Biochemist: How does a binder grip a surface that mixes arginines and glutamates with nonpolar side chains? That is the problem at this site on the solute-binding protein family 3/N-terminal domain-containing protein from Aliidiomarina.

The target is: MKHTIANGFIAGLCSLLIAMSAGSTHASEREIVIGTLSDVDSSHPTFQLVQEAYRRIGVSTRLLSLPYERSEYEANRGRIVDAELARTSEAETLFPNLVKIDVPLQPVTVTVFTSNPNLVVNSYRDLQNLRIDTVRGMQVVVSRLGDLPFTEVATIEQTFKRLESGRSDVAVLPGDVASTVLERMDIRGIYKLSPNLEELLLYHWLHQQHADLAEPLANALREVIQERDAQQRLSKSNKP

The starting minibinder, of 68 residues, is: MIDLSELSKAEKNELKRAFYFLASEAFDKAYEKAKKNGDLTFEVIQKMAKMENFMINKFSEILDKDDD

Structure prediction before any mutation:
């Protein structure tokens, strides 16, 4: 039996092991460091959903929020992150050392934000001749903009500050994370446009060094998602 | 010699990515030194990533200043 060092069980456990060995197998808590973007913290619903799935299979998690470029660099390496919180299926080709947990978490949108409340954008074609900002390394957007000229900035906050100051016409961003950032900022006159340009699916990705977790995690994720969906339907029927 | 105001947005984007590559080499050297010294912690990694991001943001600000 391999010894695994995890928490601070040291002093008390030595005495117990001498006295009684039966049934005293202490599984060390395996810890998975989940990489994500600097604008995502542990209060994010997606992290809470994924963390609960890991908890059900006896795995603790920590969230490591990285700048976008560092996140991209580390995703395939498996040295400081063990998993990627949520990426589209394009991660399969970009990060060949990642294993997709083949359970859709939620949609992600490619969404337009602007300081012009009268602007109408129904497709990528409507972005032509606009000054477009997005975030450097944000592949869900950068990969979709194609040949459109755009400015890559460091953070979502910078895209909104540039909209506010009139240095761009639009910021193209993932809708949910960008809306969360906007709500935290003291900025007025920035509008989320409808319709979204695209809707894609997000998946959890696990570094192949942890491939033994993939099937149990997928099963746990299905359960957590089904329970969330059932609770939402129940809440709507029970609340006036 | 090189006039930053004459660069296209795509060329500026490539320079930002090239600067990140150089900063990432510095990150890797600091990572390996901390690992070798037994100083590598989750908090140290977060701090190194924040410092890297600060440098990249400063470079990006310089490149984008000529947009005025």

Structural biologist: It has to cover nonpolar surface without burying unpartnered charges. All structures and outcomes here come from comparing computed models of the interface, not from measurements.

Biochemist: Call the best design at each point the parent. Weaker or stronger: the binder with D67G?

Structural biologist: Neither, as predicted, so the parent stays. The binder's loop residue Asp67 only grazes target Arg162 and Arg167, and glycine makes no lasting contact, so there seems little to lose.

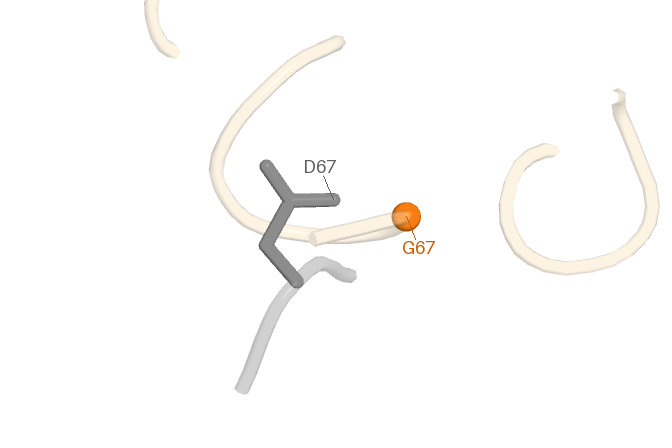
D67G, with the old binder overlaid on the new pose, old side chain gray and new orange; target residues, blue elsewhere, are too distant to draw. Dashes in these pictures mark polar contacts in a single prediction; only those that persist from model to model count as bonds in the text.

Biochemist: Is the K9I/Q46E/K65G mutant worse at binding than the parent?

Structural biologist: No, it's predicted to be better, and becomes the parent. In the binder's first helix, Ile9 trades lysine's hydrogen bond to target Thr151 for light contact there and at Phe150. In the second, Glu46 rests on target Leu64 as glutamine does. In the loop, Gly65 brushes target Arg167, while binder Asp66 gains packing on target Gln158 and a salt bridge to Arg162. Binder Phe42 loses target Leu64, and binder Glu43 its bridge to target Arg62. Glycine's flexibility may help the tail settle, but no substitution is isolated.

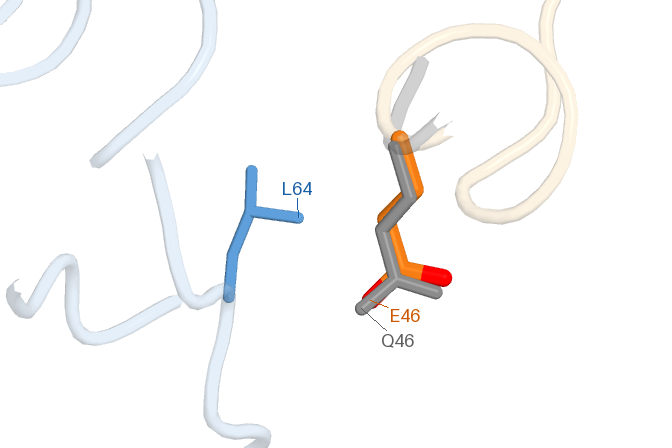
Q46E beside target Leu64.

Biochemist: With K36E, is binding tightened or loosened?

Structural biologist: Seemingly neither, in the model, and the parent stands. Neither side chain engages the target steadily from this first-helix position, although the pose shifts and binder Phe42 regains target Leu64.

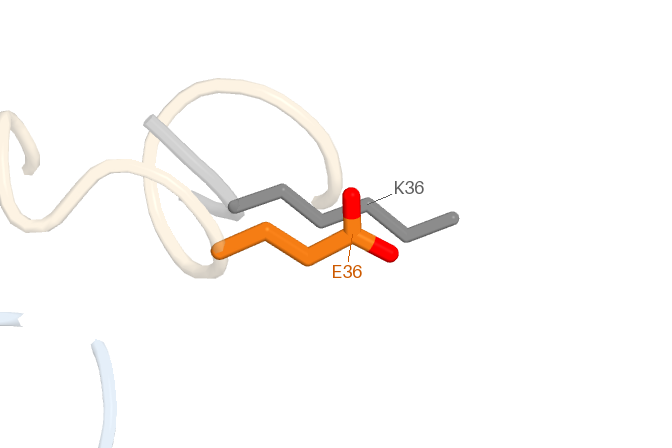
K36E, with no target residue near enough to draw.

Biochemist: Would Y20E/D28Y/F42M bind less well than the parent?

Structural biologist: Yes, less well by prediction, so it's dropped. Binder Tyr20 lies against target Glu69; glutamate puts a like charge there, though it pairs with target Arg136. Binder Tyr28 gives up aspartate's salt bridges to target Arg70 and Arg79, hydrogen-bonding to Glu74 and Arg77 instead. Binder Met42 keeps target Arg62 but loses Val33. Any of these could contribute.

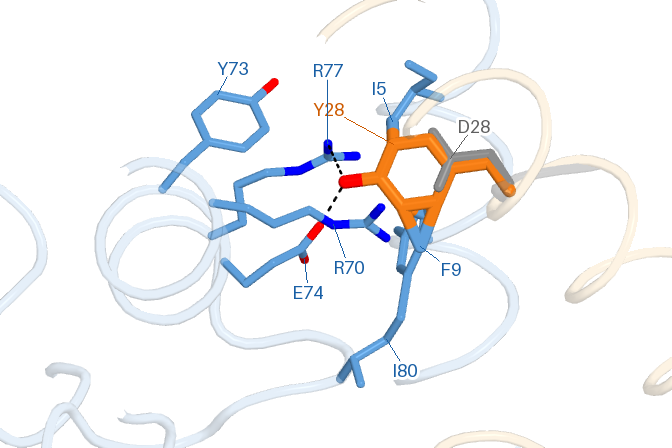
D28Y, old binder overlaid on the new pose, with target Arg70, Tyr73, Glu74, Arg77 and Ile80.

Biochemist: Weaker or stronger: the binder with N57K?

Structural biologist: Neither, as modelled, so asparagine stays. Both residues reach from the second helix to target Ala154, and lysine adds Thr155. Meanwhile binder Arg17 nears the like charge of target Arg136, and binder Asp66 leaves target Gln158. Gains and losses may cancel.

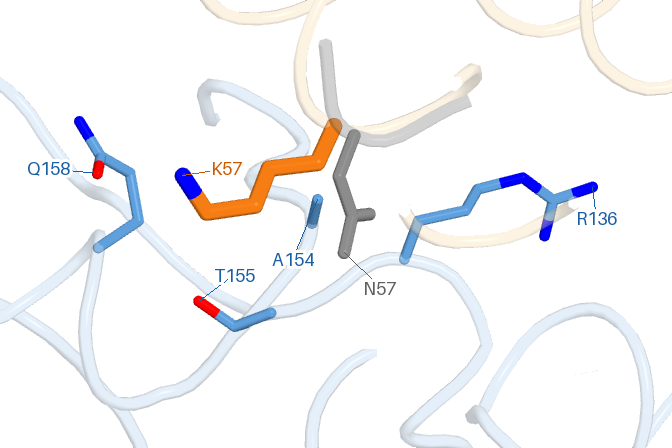
N57K with target Arg136, Ala154, Thr155 and Gln158.

Biochemist: Is F27L/N57D worse at binding than the parent?

Structural biologist: Yes, far worse in the prediction, and it's discarded. Binder Phe27, in the first helix, lies against target Arg70 and Ile80; leucine merely skims Arg70 and Cys14, and the pose moves. Binder Asp57 still meets target Ala154. I suspect the lost aromatic surface, but the added charge could matter too.

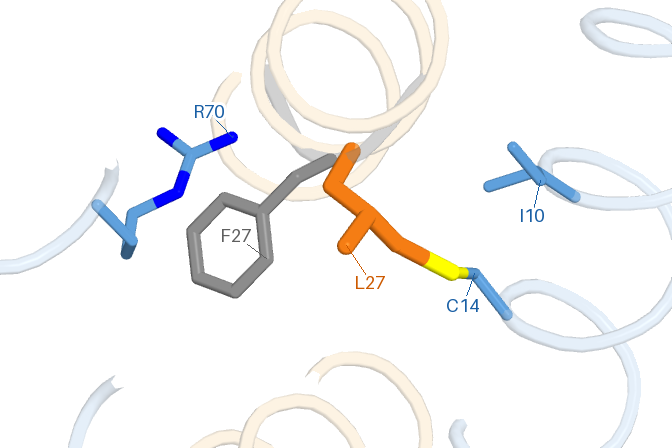
F27L, old binder overlaid on the new pose, with target Ile10, Cys14 and Arg70.

Biochemist: With F27L/D28L/A49V, is binding tightened or loosened?

Structural biologist: Greatly loosened, by the look of the model, so the parent stays. Binder Leu27 keeps target Arg70 but loses Ile80. Binder Leu28 cannot make aspartate's salt bridges or its hydrogen bond to target Tyr73. Valine at binder position 49 meets target Leu66 rather than Pro67. The pose shifts, and binder Arg17 loses its bridge to target Glu152, so the damage looks distributed.

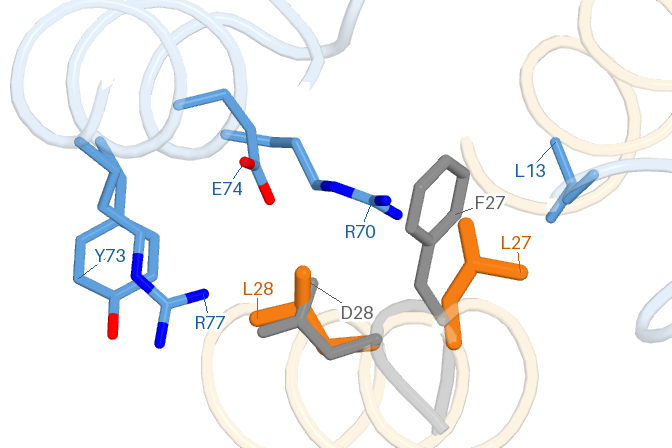
D28L and F27L, old binder overlaid on the new pose, with target Arg70, Tyr73, Glu74 and Arg77.

Biochemist: Would M51A/E61M bind less well than the parent?

Structural biologist: No, it's expected to bind better, and both second-helix substitutions carry forward. Position 51 has no stable target contact either way. Met61, unlike glutamate, lightly touches target Ala154 and Gln158, and binder Phe42 recovers target Leu64. These modest changes don't clearly explain the gain.

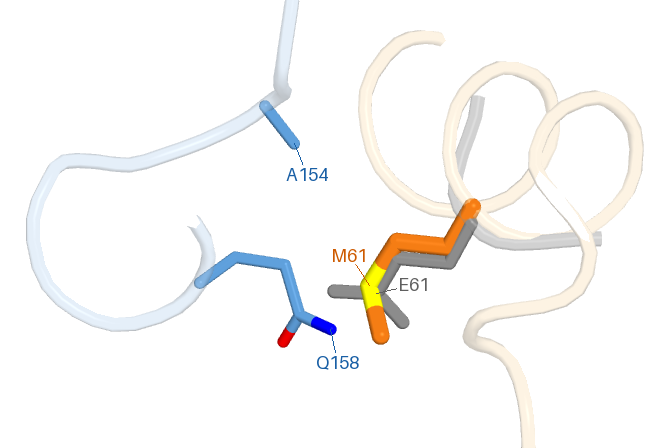
E61M with target Ala154 and Gln158.

Biochemist: Weaker or stronger: the binder with I56V?

Structural biologist: Stronger, by prediction, making it the new parent. Valine is one carbon smaller, yet both residues just brush target Glu69 and Arg136 from the second helix. The contacts leave this improvement unexplained.

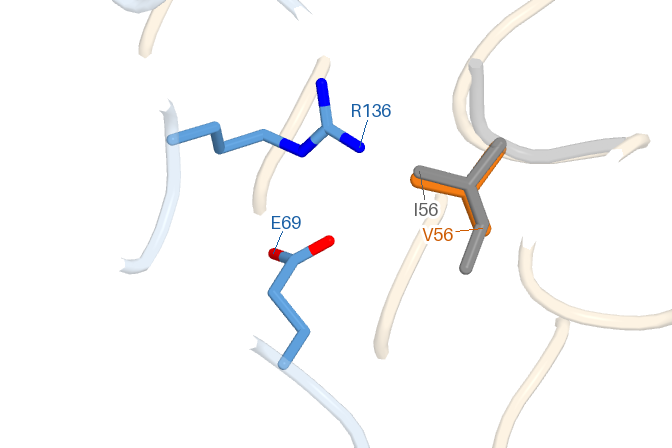
I56V with target Glu69 and Arg136.

Biochemist: Is Y31L/V56T/D64L worse at binding than the parent?

Structural biologist: Yes, much worse as computed, and none is kept. Binder Leu31 retains tyrosine's partners, target Arg79 and Ile80, and binder Thr56 gains a hydrogen bond to target Arg136. Binder Leu64 swaps a backbone hydrogen bond with target Arg167 for packing against Thr151 and Val153. Binder Asn13 and Lys16 lose their packing on target Glu152 and Arg136, respectively. The new contacts apparently fail to repay the losses.

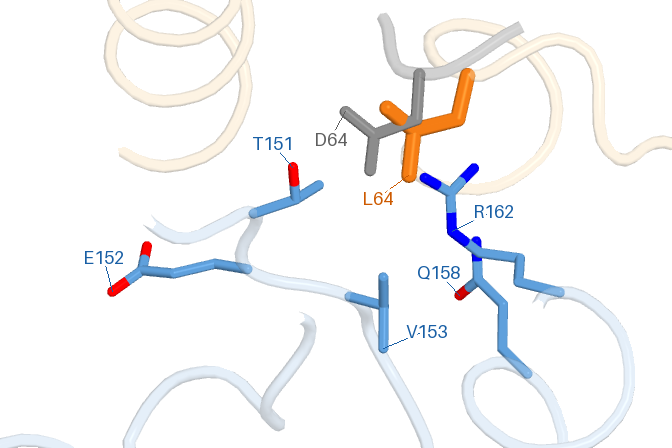
D64L with target Thr151, Glu152, Val153, Gln158 and Arg162.

Biochemist: With N57L, is binding tightened or loosened?

Structural biologist: Loosened, going by the model, so asparagine remains. In this parent, binder Asn57 hydrogen-bonds to target Arg136. Leucine keeps target Ala154 and adds Gln158, but cannot make that bond. Since lysine is tolerated in an earlier parent, the position may prefer polarity without strictly needing asparagine.

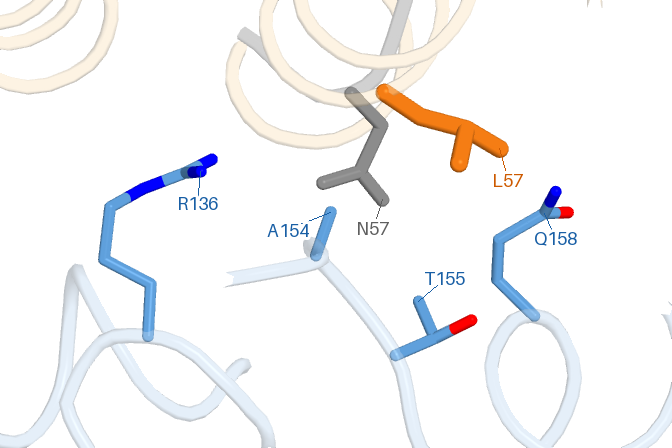
N57L with target Arg136, Ala154, Thr155 and Gln158.

Biochemist: Would N13Q/F27M bind less well than the parent?

Structural biologist: Yes, far less well by prediction, and it's set aside. Binder Asn13 hydrogen-bonds from the first helix to the target backbone at Phe150 and Glu152; the longer glutamine only grazes that stretch. Binder Met27 loses target Ile80 and scarcely reaches Arg70. Precise reach and a broad ring may both matter, but their effects aren't separated.

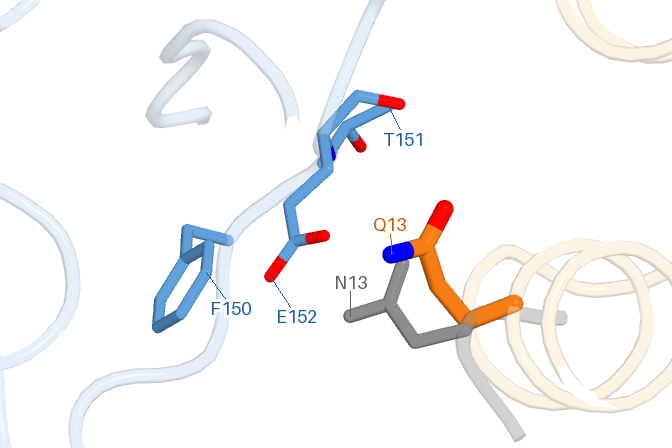
N13Q with target Phe150, Thr151 and Glu152.

Biochemist: Weaker or stronger: the binder with Y31R?

Structural biologist: Weaker, as modelled, so tyrosine stays. Binder Tyr31, in the first helix, covers target Arg79 and Ile80. Arginine keeps Ile80 and pairs with target Glu74, but sits near the positive Arg70. The pose shifts, and binder Phe27 loses target Arg70. Repulsion and disturbed packing plausibly outweigh the new salt bridge.

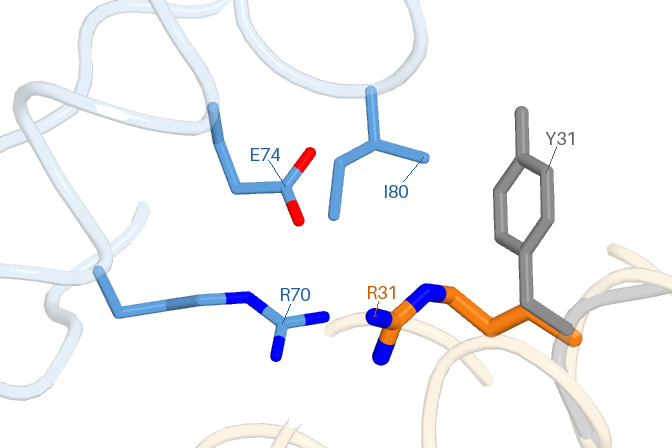
Y31R, old binder overlaid on the new pose, with target Arg70, Glu74 and Ile80.

Biochemist: Is S24F/D28I worse at binding than the parent?

Structural biologist: Yes, it's predicted to be worse, and isn't kept. Binder Phe24 retains serine's contact with target Tyr73, adding packing and a backbone hydrogen bond to Arg70. Binder Ile28 touches both, but forfeits the hydrogen bond to target Tyr73 and the bridge to Arg79. Binder Phe27 also loses target Arg70 and Ile80, perhaps crowded out by the added bulk.

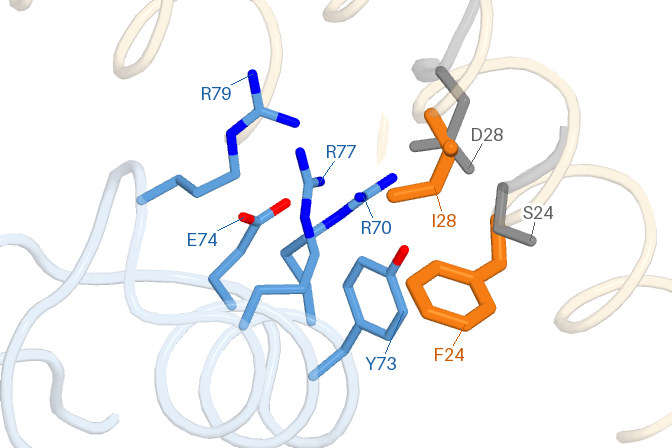
D28I and S24F with target Arg70, Tyr73, Glu74, Arg77 and Arg79.

Biochemist: With Y20L/E52K, is binding tightened or loosened?

Structural biologist: Sharply loosened, the prediction suggests, so the parent stands. There, binder Tyr20 rests on target Glu69, and binder Glu52 bridges from the second helix to target Arg70. Reversing that charge could cause repulsion, but the mutant can't be placed reliably, so its contacts are unknown.

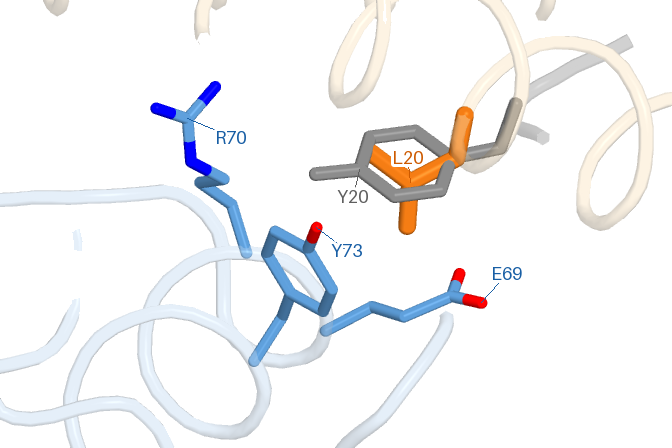
Y20L with target Glu69, Arg70 and Tyr73.

Biochemist: Would E46K bind less well than the parent?

Structural biologist: No, about as well in the model, and glutamate stays. Binder Lys46 leans on target Leu64 just as glutamate and glutamine do, suggesting that this contact uses the side chain's carbon stem, whatever its charge.

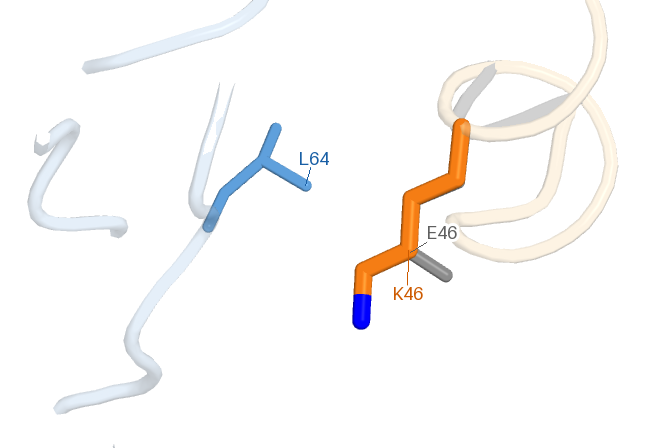
E46K beside target Leu64.

Biochemist: Weaker or stronger: the binder with I45R?

Structural biologist: Weaker, by prediction, so it's dropped. Binder Ile45, in the second helix, sits against target Ile80. Arginine keeps that contact, hydrogen-bonds to its backbone and reaches target Leu64. However, the pose moves, parting binder Lys16 from target Arg136 and binder Phe27 from target Arg70. A compact nonpolar residue seems to fit better.

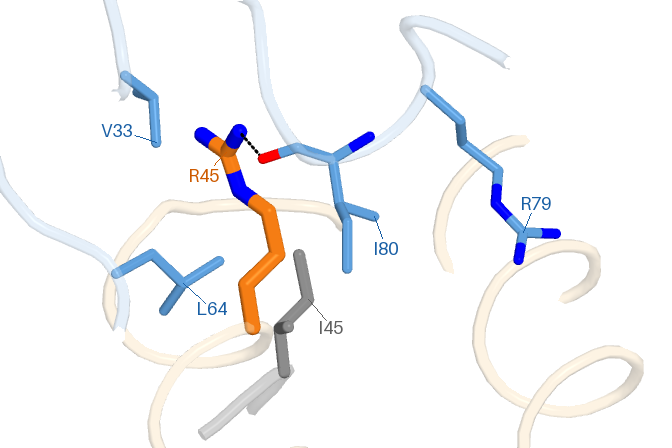
I45R with target Val33, Leu64, Arg79 and Ile80.

Biochemist: Which design comes out best overall?

Structural biologist: The one carrying K9I/Q46E/M51A/I56V/E61M/K65G. It is predicted to bind far better than the start, with a confidently modelled interface.

Its sequence is: MIDLSELSIAEKNELKRAFYFLASEAFDKAYEKAKKNGDLTFEVIEKMAKAENFMVNKFSMILDGDDD

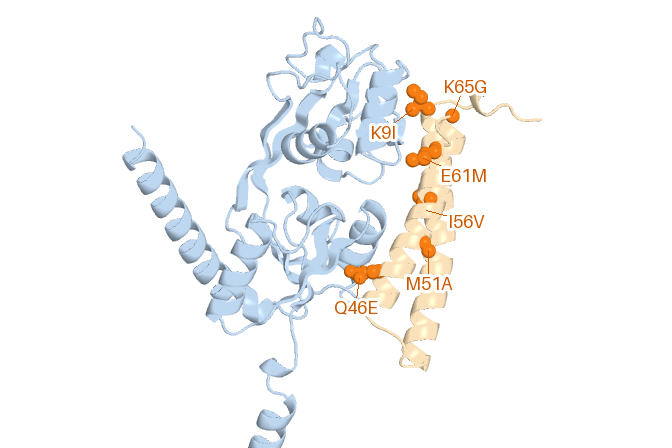
The final complex, target pale blue and binder pale orange, with side chains that differ from the start as orange spheres.

Biochemist: So what does this target want from a binder?

Structural biologist: The predictions favor aromatic and nonpolar packing around target Arg70, Arg79 and Ile80, supplied by binder Phe27, Tyr31 and Ile45. Binder Phe42 extends that patch to target Val33, Arg62 and Leu64, and binder Tyr20 covers target Glu69. They also favor acids facing the target's arginines: binder Asp28 at Arg79, Glu52 at Arg70, and Asp66 at Arg162 and Arg167. Short polar residues supply hydrogen bonds, binder Asn13 to the target backbone and binder Asn57 and Ser60 to target Arg136, while binder Arg17 pairs with target Glu152. On the binder, valine is favored over isoleucine at 56, and positions 36 and 46 accept either charge.

Single substitutions argue against arginine at binder positions 31 and 45 and leucine at 57. Every mutant replacing binder Tyr20, Phe27 or Asp28 also fares worse in the models, though always alongside other substitutions. Above all, the predictions favor preserving this network over adding contacts that displace it.